# Nanobody design against a FeoA-like domain

## The starting interface

The starting design was a nanobody (VHH) of 125 residues, modelled with its CDR2 and CDR3 loops against a ferrous iron transporter FeoA-like domain-containing protein from unclassified candidate division Zixibacteria. Nothing was measured in a lab: the structures were predicted, and each effect was called from the model's assessment of the interface.

Target sequence, possibly a single domain of the protein: MEASSIRTVTELKPGSKGEILFILPNQNGRLERLSGLGVVAGNTITLLQKQPSLVVRVDHTEIALDKDIAGGIFVRKTGP

Starting design: EVQLLESGGGLVQPGGSLRLSCAASGRTFSIKSMGWFRQAPGKGREFVATIVIRYGVTYYGDSVKGRFTISRDNSKNTAYLQMNSLRAEDTAVYYCAAGLDGQYVGYGPEYYDYWGQGTQVTVSS

Backbone model:
């Protein structure tokens, strides 16, 4: 495993995607929301935009995430 | 079942260094993360560091970032905490923890399933 290939969602460029590896939650309730929206290990997440809010796509759903929450989603970059 | 055994605690002067070890035994293939917490008298357990075993990714509490390094020897199922530039406020009992959940690795003790007995670190001139 190459740790150097691992990024958080906030470290991606808009348009880039990665496979979710693990999640580092730091607040109550955030865990349940993320898994219910398909943000789980094994799924692909695409960063769509960082401003004015951070928006990702998982499966067929676009999700606005807090930057703090997105910074706890760790991915292996898989495309541009 | 997983058992964790810490070692390496002791008395050290401010600015000194100390290396803690945490040896895991039992069903060690189940361990997905290993971490360190500390507890000073009258306080709750404070997150110190964790390593996500499969990916080798590490995290640190803000108070130790840049001074402490967590590492792991995969062949020995042993995690290490290298503590440099020690300060009086680092005085605490240090606990090793192991988590079985590969998807969620948290700062809180609730994300860890097994705990060691603790080893005392005292930083005093």
């Amino acid at each position: 495993m190459e740790a150097s290939s691992i990024r958080t969602v906030t470290e991606l460029k808009p348009g880039s995607k990665g496979e979710i590896l693990f999640i580092l939650p730091n607040q109550n309730g955030r865990l349940e929301r993320l898994s219910g929206l398909g943000v789980v290990a094994g799924n692909t997440i695409t960063l769509l935009q960082k401003q004015p809010s951070l928006v990702v796509r998982v499966d067929h759903t676009e999700i606005a995430l807090d930057k703090d929450i997105a910074g706890g989603i760790f991915v292996r970059k898989t495309g541009p | 079942e997983v058992q964790l055994l810490e070692s390496g605690g002791g008395l050290v002067q401010p600015g000194g260094s100390l290396r803690l070890s945490c040896a895991a035994s039992g069903r060690t293939f189940s361990i997905k993360s290993m971490g360190w917490f500390r507890q000073a008298p009258g306080k709750g357990r404070e997150f110190v560091a964790t390593i996500v075993i499969r990916y080798g990714v590490t995290y640190y509490g803000d108070s130790v970032k840049g001074r402490f390094t967590i590492s792991r020897d995969n062949s020995k199922n042993t995690a290490y905490l290298q503590m440099n530039s020690l300060r009086a406020e680092d005085t605490a009992v240090y606990y090793c923890a192991a988590g079985l959940d590969g998807q969620y690795v948290g700062y809180g003790p609730e994300y860890y399933d097994y705990w060691g007995q603790g080893t005392q670190v005292t930083v005093s001139s």

Residues are numbered sequentially along each chain, without an antibody numbering scheme. In CDR2, binder V52, Y55 and V57 gathered around target F22, while binder Y59 lay against target L24. In CDR3, the backbones of Q103 and V105 hydrogen-bonded to that of target I23. Binder Y104 met target I23 and L31, Y107 met target N26, and Y111 met target P25 and L31.

Each trial was built on and compared with the reference, the best design up to that point, beginning with the starting design.

## CDR3 beside target L24 and P25

Trial 1, Y104E/G106W, ranked far lower. The model could no longer place the binder with confidence. The pair put a charge where Y104 had met hydrophobic target I23 and L31, and a bulky ring where G106 had skimmed target L24 and P25. Either could have been responsible.

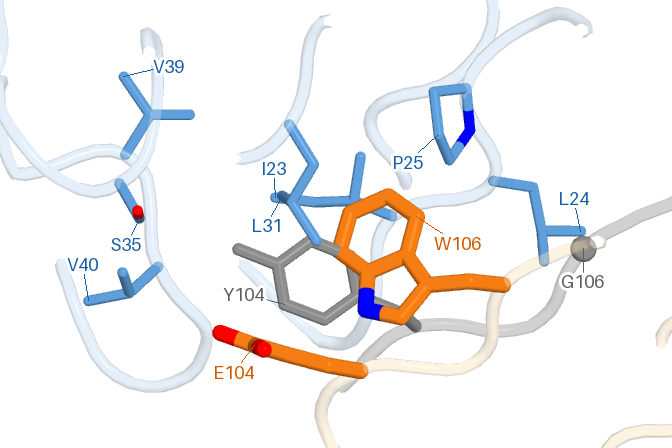
Y104E/G106W near target I23, L24, P25 and L31, with old side chains in gray, new ones in orange and target residues in blue. Each close-up shows one of several predicted models, with close polar atoms joined by dashes; the text follows the consensus of the predictions, so the two can differ.

In trial 2, G106W alone also ranked far lower, again without a reliable placement. This substitution was therefore enough to cause a large drop. Glycine made little contact, but it may have been needed for a tight space or a backbone turn that other residues adopt poorly.

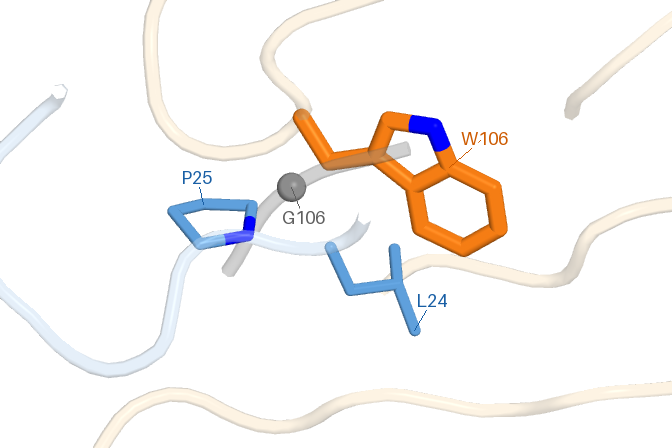
G106W beside target L24 and P25.

## CDR2 and the target's strands

Y59V, in trial 3, ranked higher and became the reference. Valine kept the tyrosine's contact with target L24, while binder Y107 lost target N26 and binder Y111 lost target L31. A compact hydrophobic side chain may have suited the leucine better, though the contacts did not explain the gain.

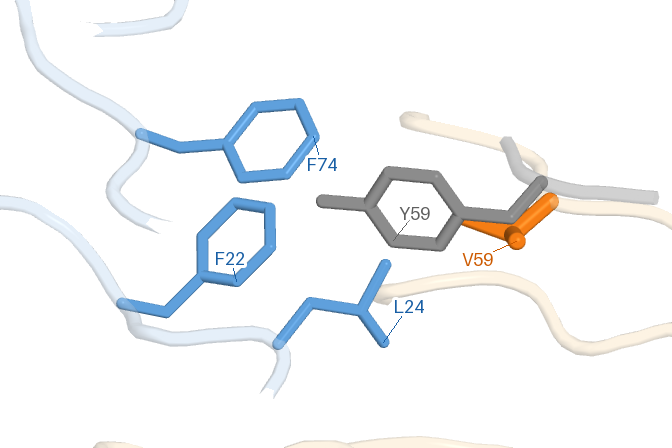
Y59V with target F22, L24 and F74.

Trial 4 tested Y55F, which left the rank about level and was not kept. Phenylalanine covered target I6, L21 and F22 just as tyrosine had, suggesting that the hydroxyl added little on this greasy surface.

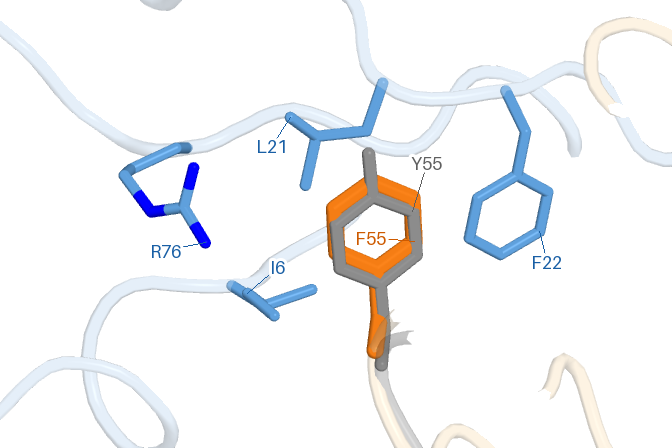
Y55F among target I6, L21, F22 and R76.

## Along the target strand and adjoining loop

With Q103L/Y107P in trial 5, the rank hardly moved, and the reference stood. L103 kept the backbone bond to target I23 and the contacts with target V40 and A41. It gained packing against target F22 and I23 but lost glutamine's hydrogen bond to the A41 backbone, perhaps an even trade. P107 touched target L24, as Y107 did in the reference.

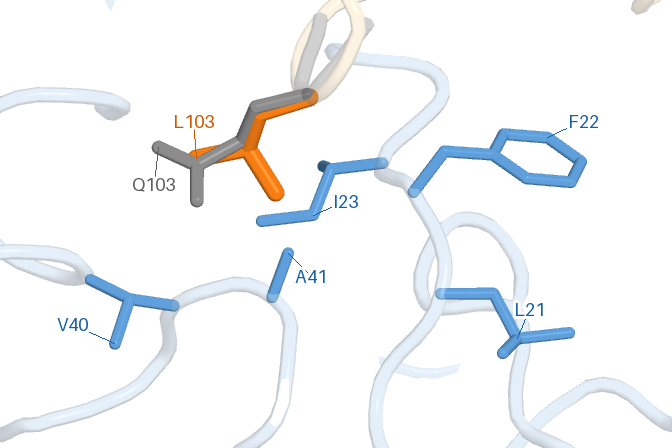
Q103L with target F22, I23, V40 and A41.

Trial 6, Y104F/Y107V, ranked about the same and was set aside. F104 stayed against target I23 and L31 but lost P25, and V107 only grazed target L24. Apparently neither the hydroxyl at binder position 104 nor the ring at 107 was essential.

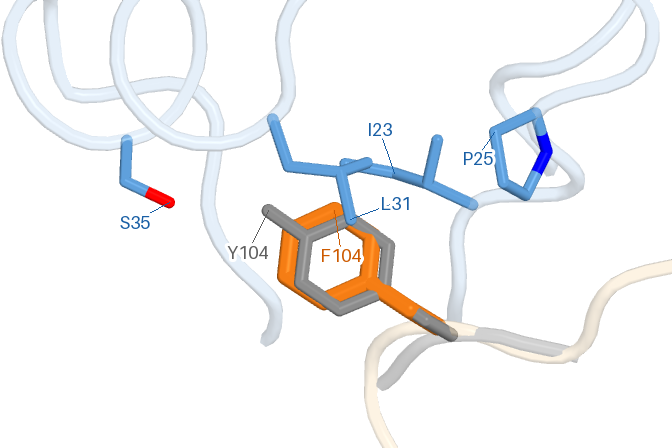
Y104F with target I23, P25 and L31.

By the model, Y55A/G106N in trial 7 was far less likely to bind. No dependable arrangement of the complex emerged. Alanine removed the ring that had covered target I6, L21 and F22, and asparagine added a side chain beside target L24 and P25, so the two effects could not be separated.

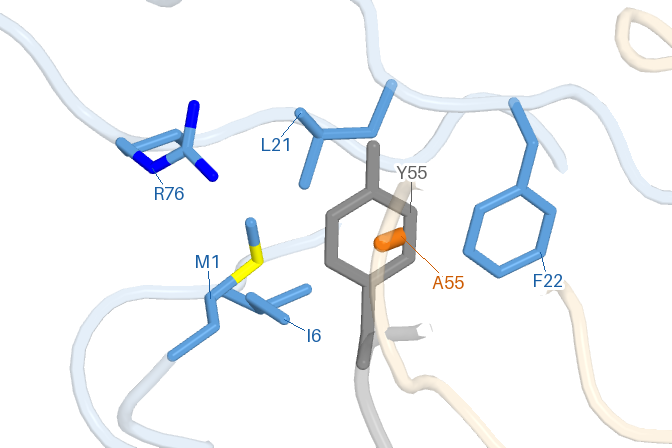
Y55A near target I6, L21 and F22.

Y104D ranked lower in trial 8. Where tyrosine had touched target I23, P25 and L31, aspartate found no lasting partner. Binder Q103 also lost its hydrogen bonds to target I23 and A41 and its contact with V40, while binder Y107 picked up target P25, N26 and Q27. A short, charged side chain probably could not hold this part of CDR3 against the hydrophobic patch.

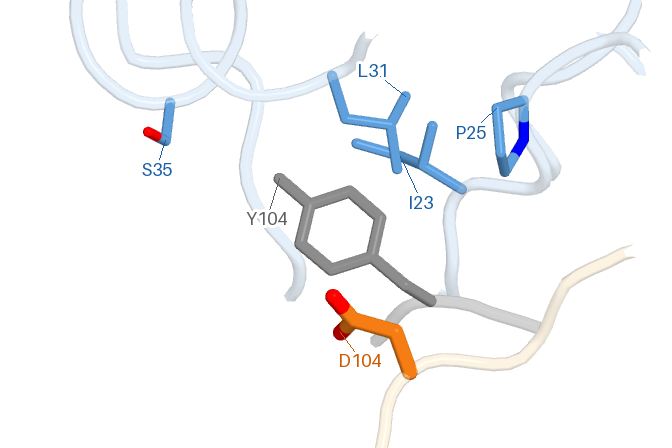
Y104D near target I23, P25 and L31.

Trial 9, G106R, came out lower as well, with the binder's position left uncertain. Flexible, charged arginine and rigid tryptophan had each hurt at this site beside target L24 and P25, which pointed to a need for glycine's small size or backbone freedom.

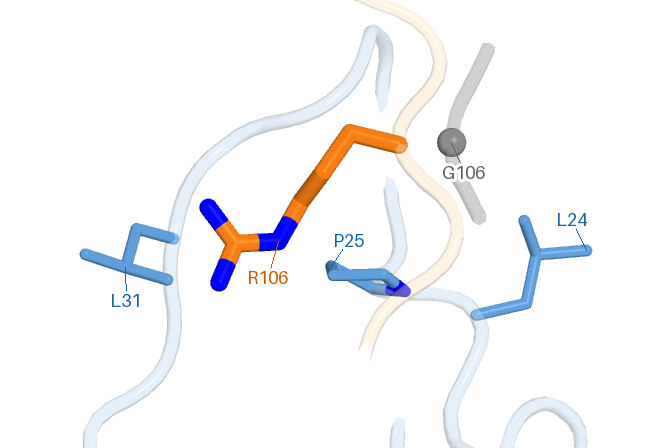
G106R beside target L24, P25 and L31.

In trial 10, V105F made no real difference to the rank and was not adopted. Phenylalanine kept valine's contact with target F22 and the backbone bond to I23, and it also reached L24. Meanwhile target P25 exchanged binder Y111 for Y107. The ring fitted, but its extra contact brought no evident benefit.

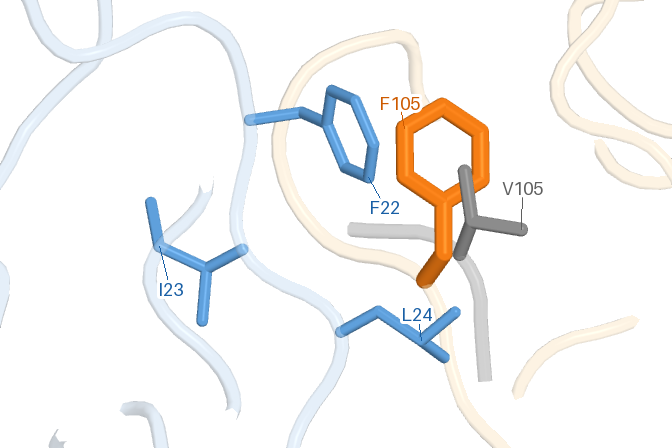
V105F along target F22, I23 and L24.

## Around target F22 and I23

Trial 11 combined V52I/Y104L and ranked far lower. The model did not settle on a trustworthy complex. Both substitutions were hydrophobic, so shape was the likelier problem. Isoleucine may have crowded target F22, or leucine may have been a poor replacement for the flat ring against target I23, P25 and L31.

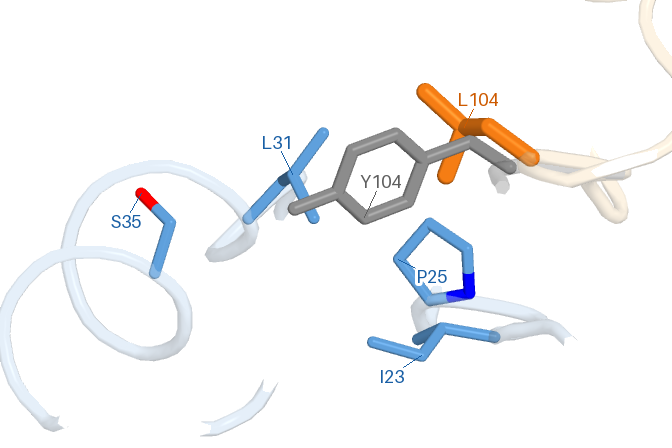
Y104L near target I23, P25 and L31.

Y104R, in trial 12, was less likely to bind, by the model. Arginine only brushed target I23 and E32, giving up tyrosine's packing against I23, P25 and L31. Binder V105 gained target L24, but binder Q103 lost target V40 and its bond to A41. Since either charge lowered the rank and loosened Q103, the ring at 104 probably helped to seat its neighbor.

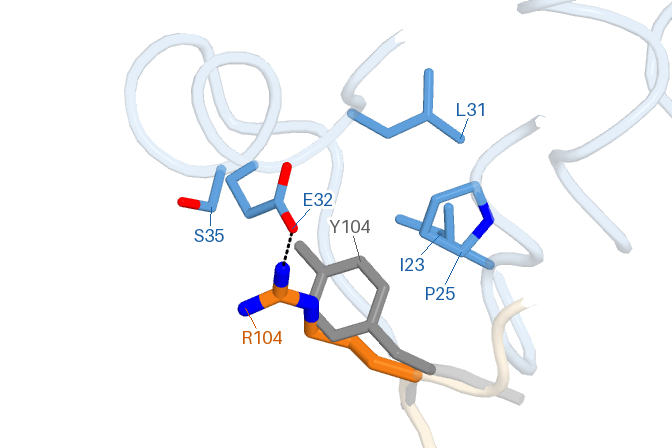
Y104R with target I23, P25, L31 and E32.

The rank fell with V52W in trial 13. Tryptophan touched target F22, as valine had, and gained no new partner. Its bulk may have been awkward here, although the contacts alone did not show why.

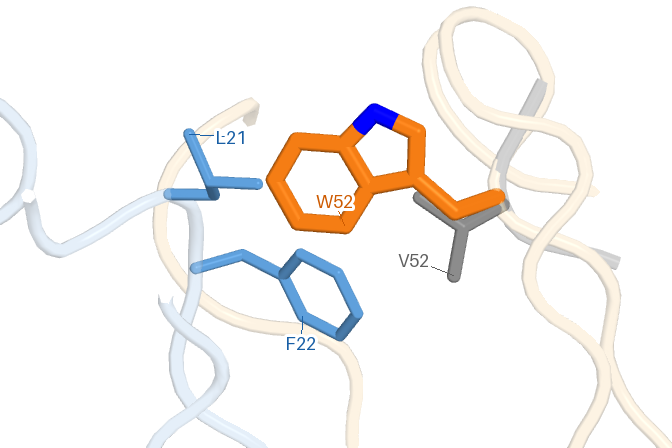
V52W beside target L21 and F22.

Trial 14, Q103F/V105F, ranked far higher and became the reference. F103 gave up the hydrogen bond to target A41 but spread across target I20, L21, F22 and I23 while still touching V40 and A41. F105 added target L24 to its contact with F22, and both backbone bonds to target I23 survived. Binder Y111 shifted from target P25 to L31.

Because V105F alone had been neutral, the gain appeared to need F103, either by itself or together with F105. Its broad ring plausibly filled this hydrophobic surface more fully than glutamine or leucine had.

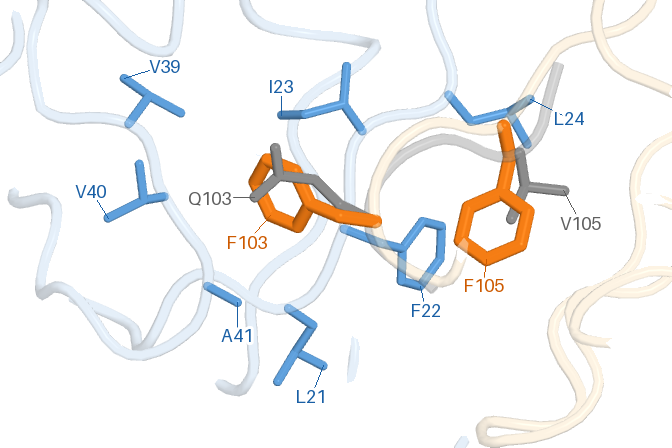
Q103F/V105F with target L21, F22, I23, L24, V40 and A41.

## From target F22 to the loop at N26 and Q27

Y107M/Y111F ranked higher in trial 15 and was carried forward as the reference. M107 kept the tyrosine's contacts with target N26 and Q27 and added L24, while F111 stayed on target L31. Methionine's flexibility may have let it follow the loop, and phenylalanine offered the leucine a wholly nonpolar partner. Neither was tested alone, so the gain belonged to the pair.

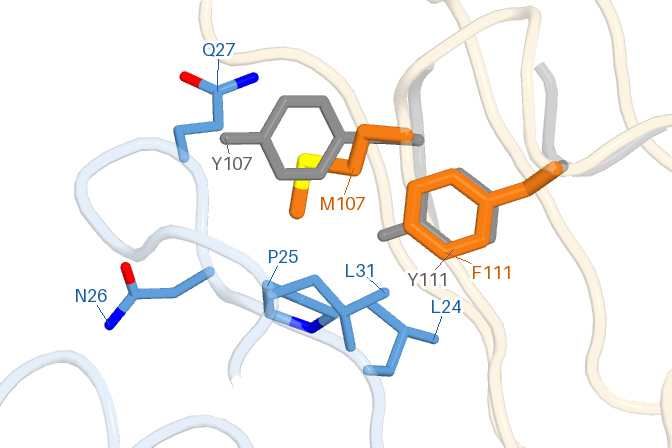
Y107M/Y111F with target L24, N26, Q27 and L31.

For M107H in trial 16, the rank was essentially unchanged, and methionine stayed. Histidine kept target N26 and Q27, lost L24 and made a hydrogen bond to the backbone of target P25. This partly polar edge seemed to accept either kind of interaction.

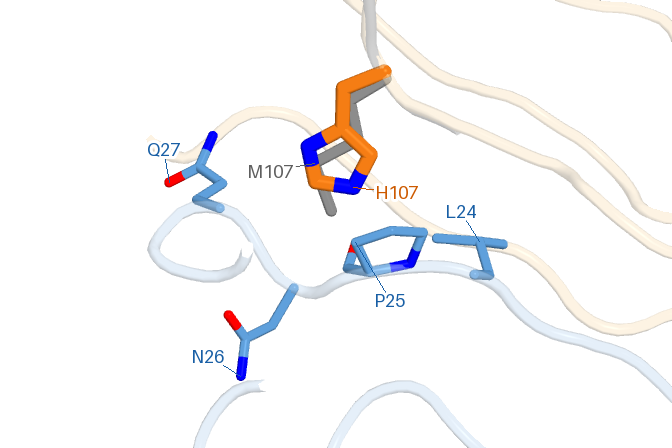
M107H with target L24, P25, N26 and Q27.

Trial 17, V52L/F105L, ranked far lower and was discarded. Both leucines still touched target F22, and L105 kept the backbone bond to target I23 but lost L24. Losing the ring beside F103, or lengthening the side chain at 52, may have spoiled the fit. The modest change in contacts did not account for so large a drop.

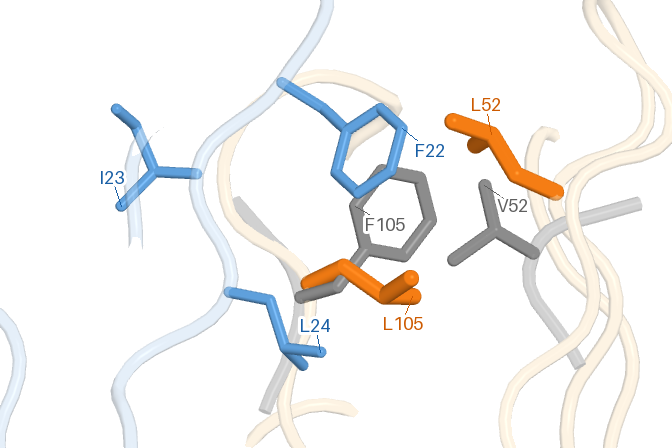
V52L/F105L with target F22, I23 and L24.

## The whole complex

The best design was the one from trial 15, carrying Y59V/Q103F/V105F/Y107M/Y111F. It ranked far higher than the starting design, and its interface was predicted with confidence.

Final design: EVQLLESGGGLVQPGGSLRLSCAASGRTFSIKSMGWFRQAPGKGREFVATIVIRYGVTVYGDSVKGRFTISRDNSKNTAYLQMNSLRAEDTAVYYCAAGLDGFYFGMGPEFYDYWGQGTQVTVSS

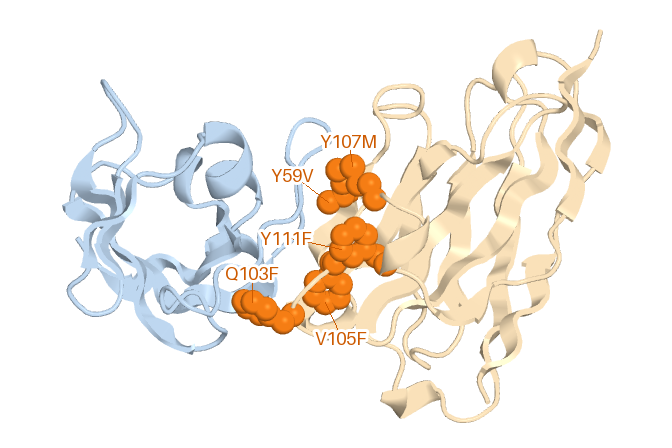
The final complex, with the target in pale blue, the binder in pale orange and side chains that differ from the start as orange spheres.

## What the predictions favor

The predictions favored a largely hydrophobic binder face along target I20 to L24, with the backbones of binder positions 103 and 105 hydrogen-bonded to target I23. Phenylalanine at both positions gave the largest gain, with F103 reaching target V40 and A41. Binder position 104 did best with an aromatic ring against target I23 and L31, and position 106 with glycine.

In CDR2, the model preferred valine at 52 beside target F22 and at 59 beside target L24, and accepted tyrosine or phenylalanine at 55. Binder position 107 was permissive, with methionine and histidine about equal. F111 against target L31 was favored as part of a pair with M107.

The clearest things to avoid were a charge at binder position 104, a large side chain at 106 and tryptophan at 52. Every design that replaced V52 or G106 ranked lower, although several carried a second substitution that may have contributed.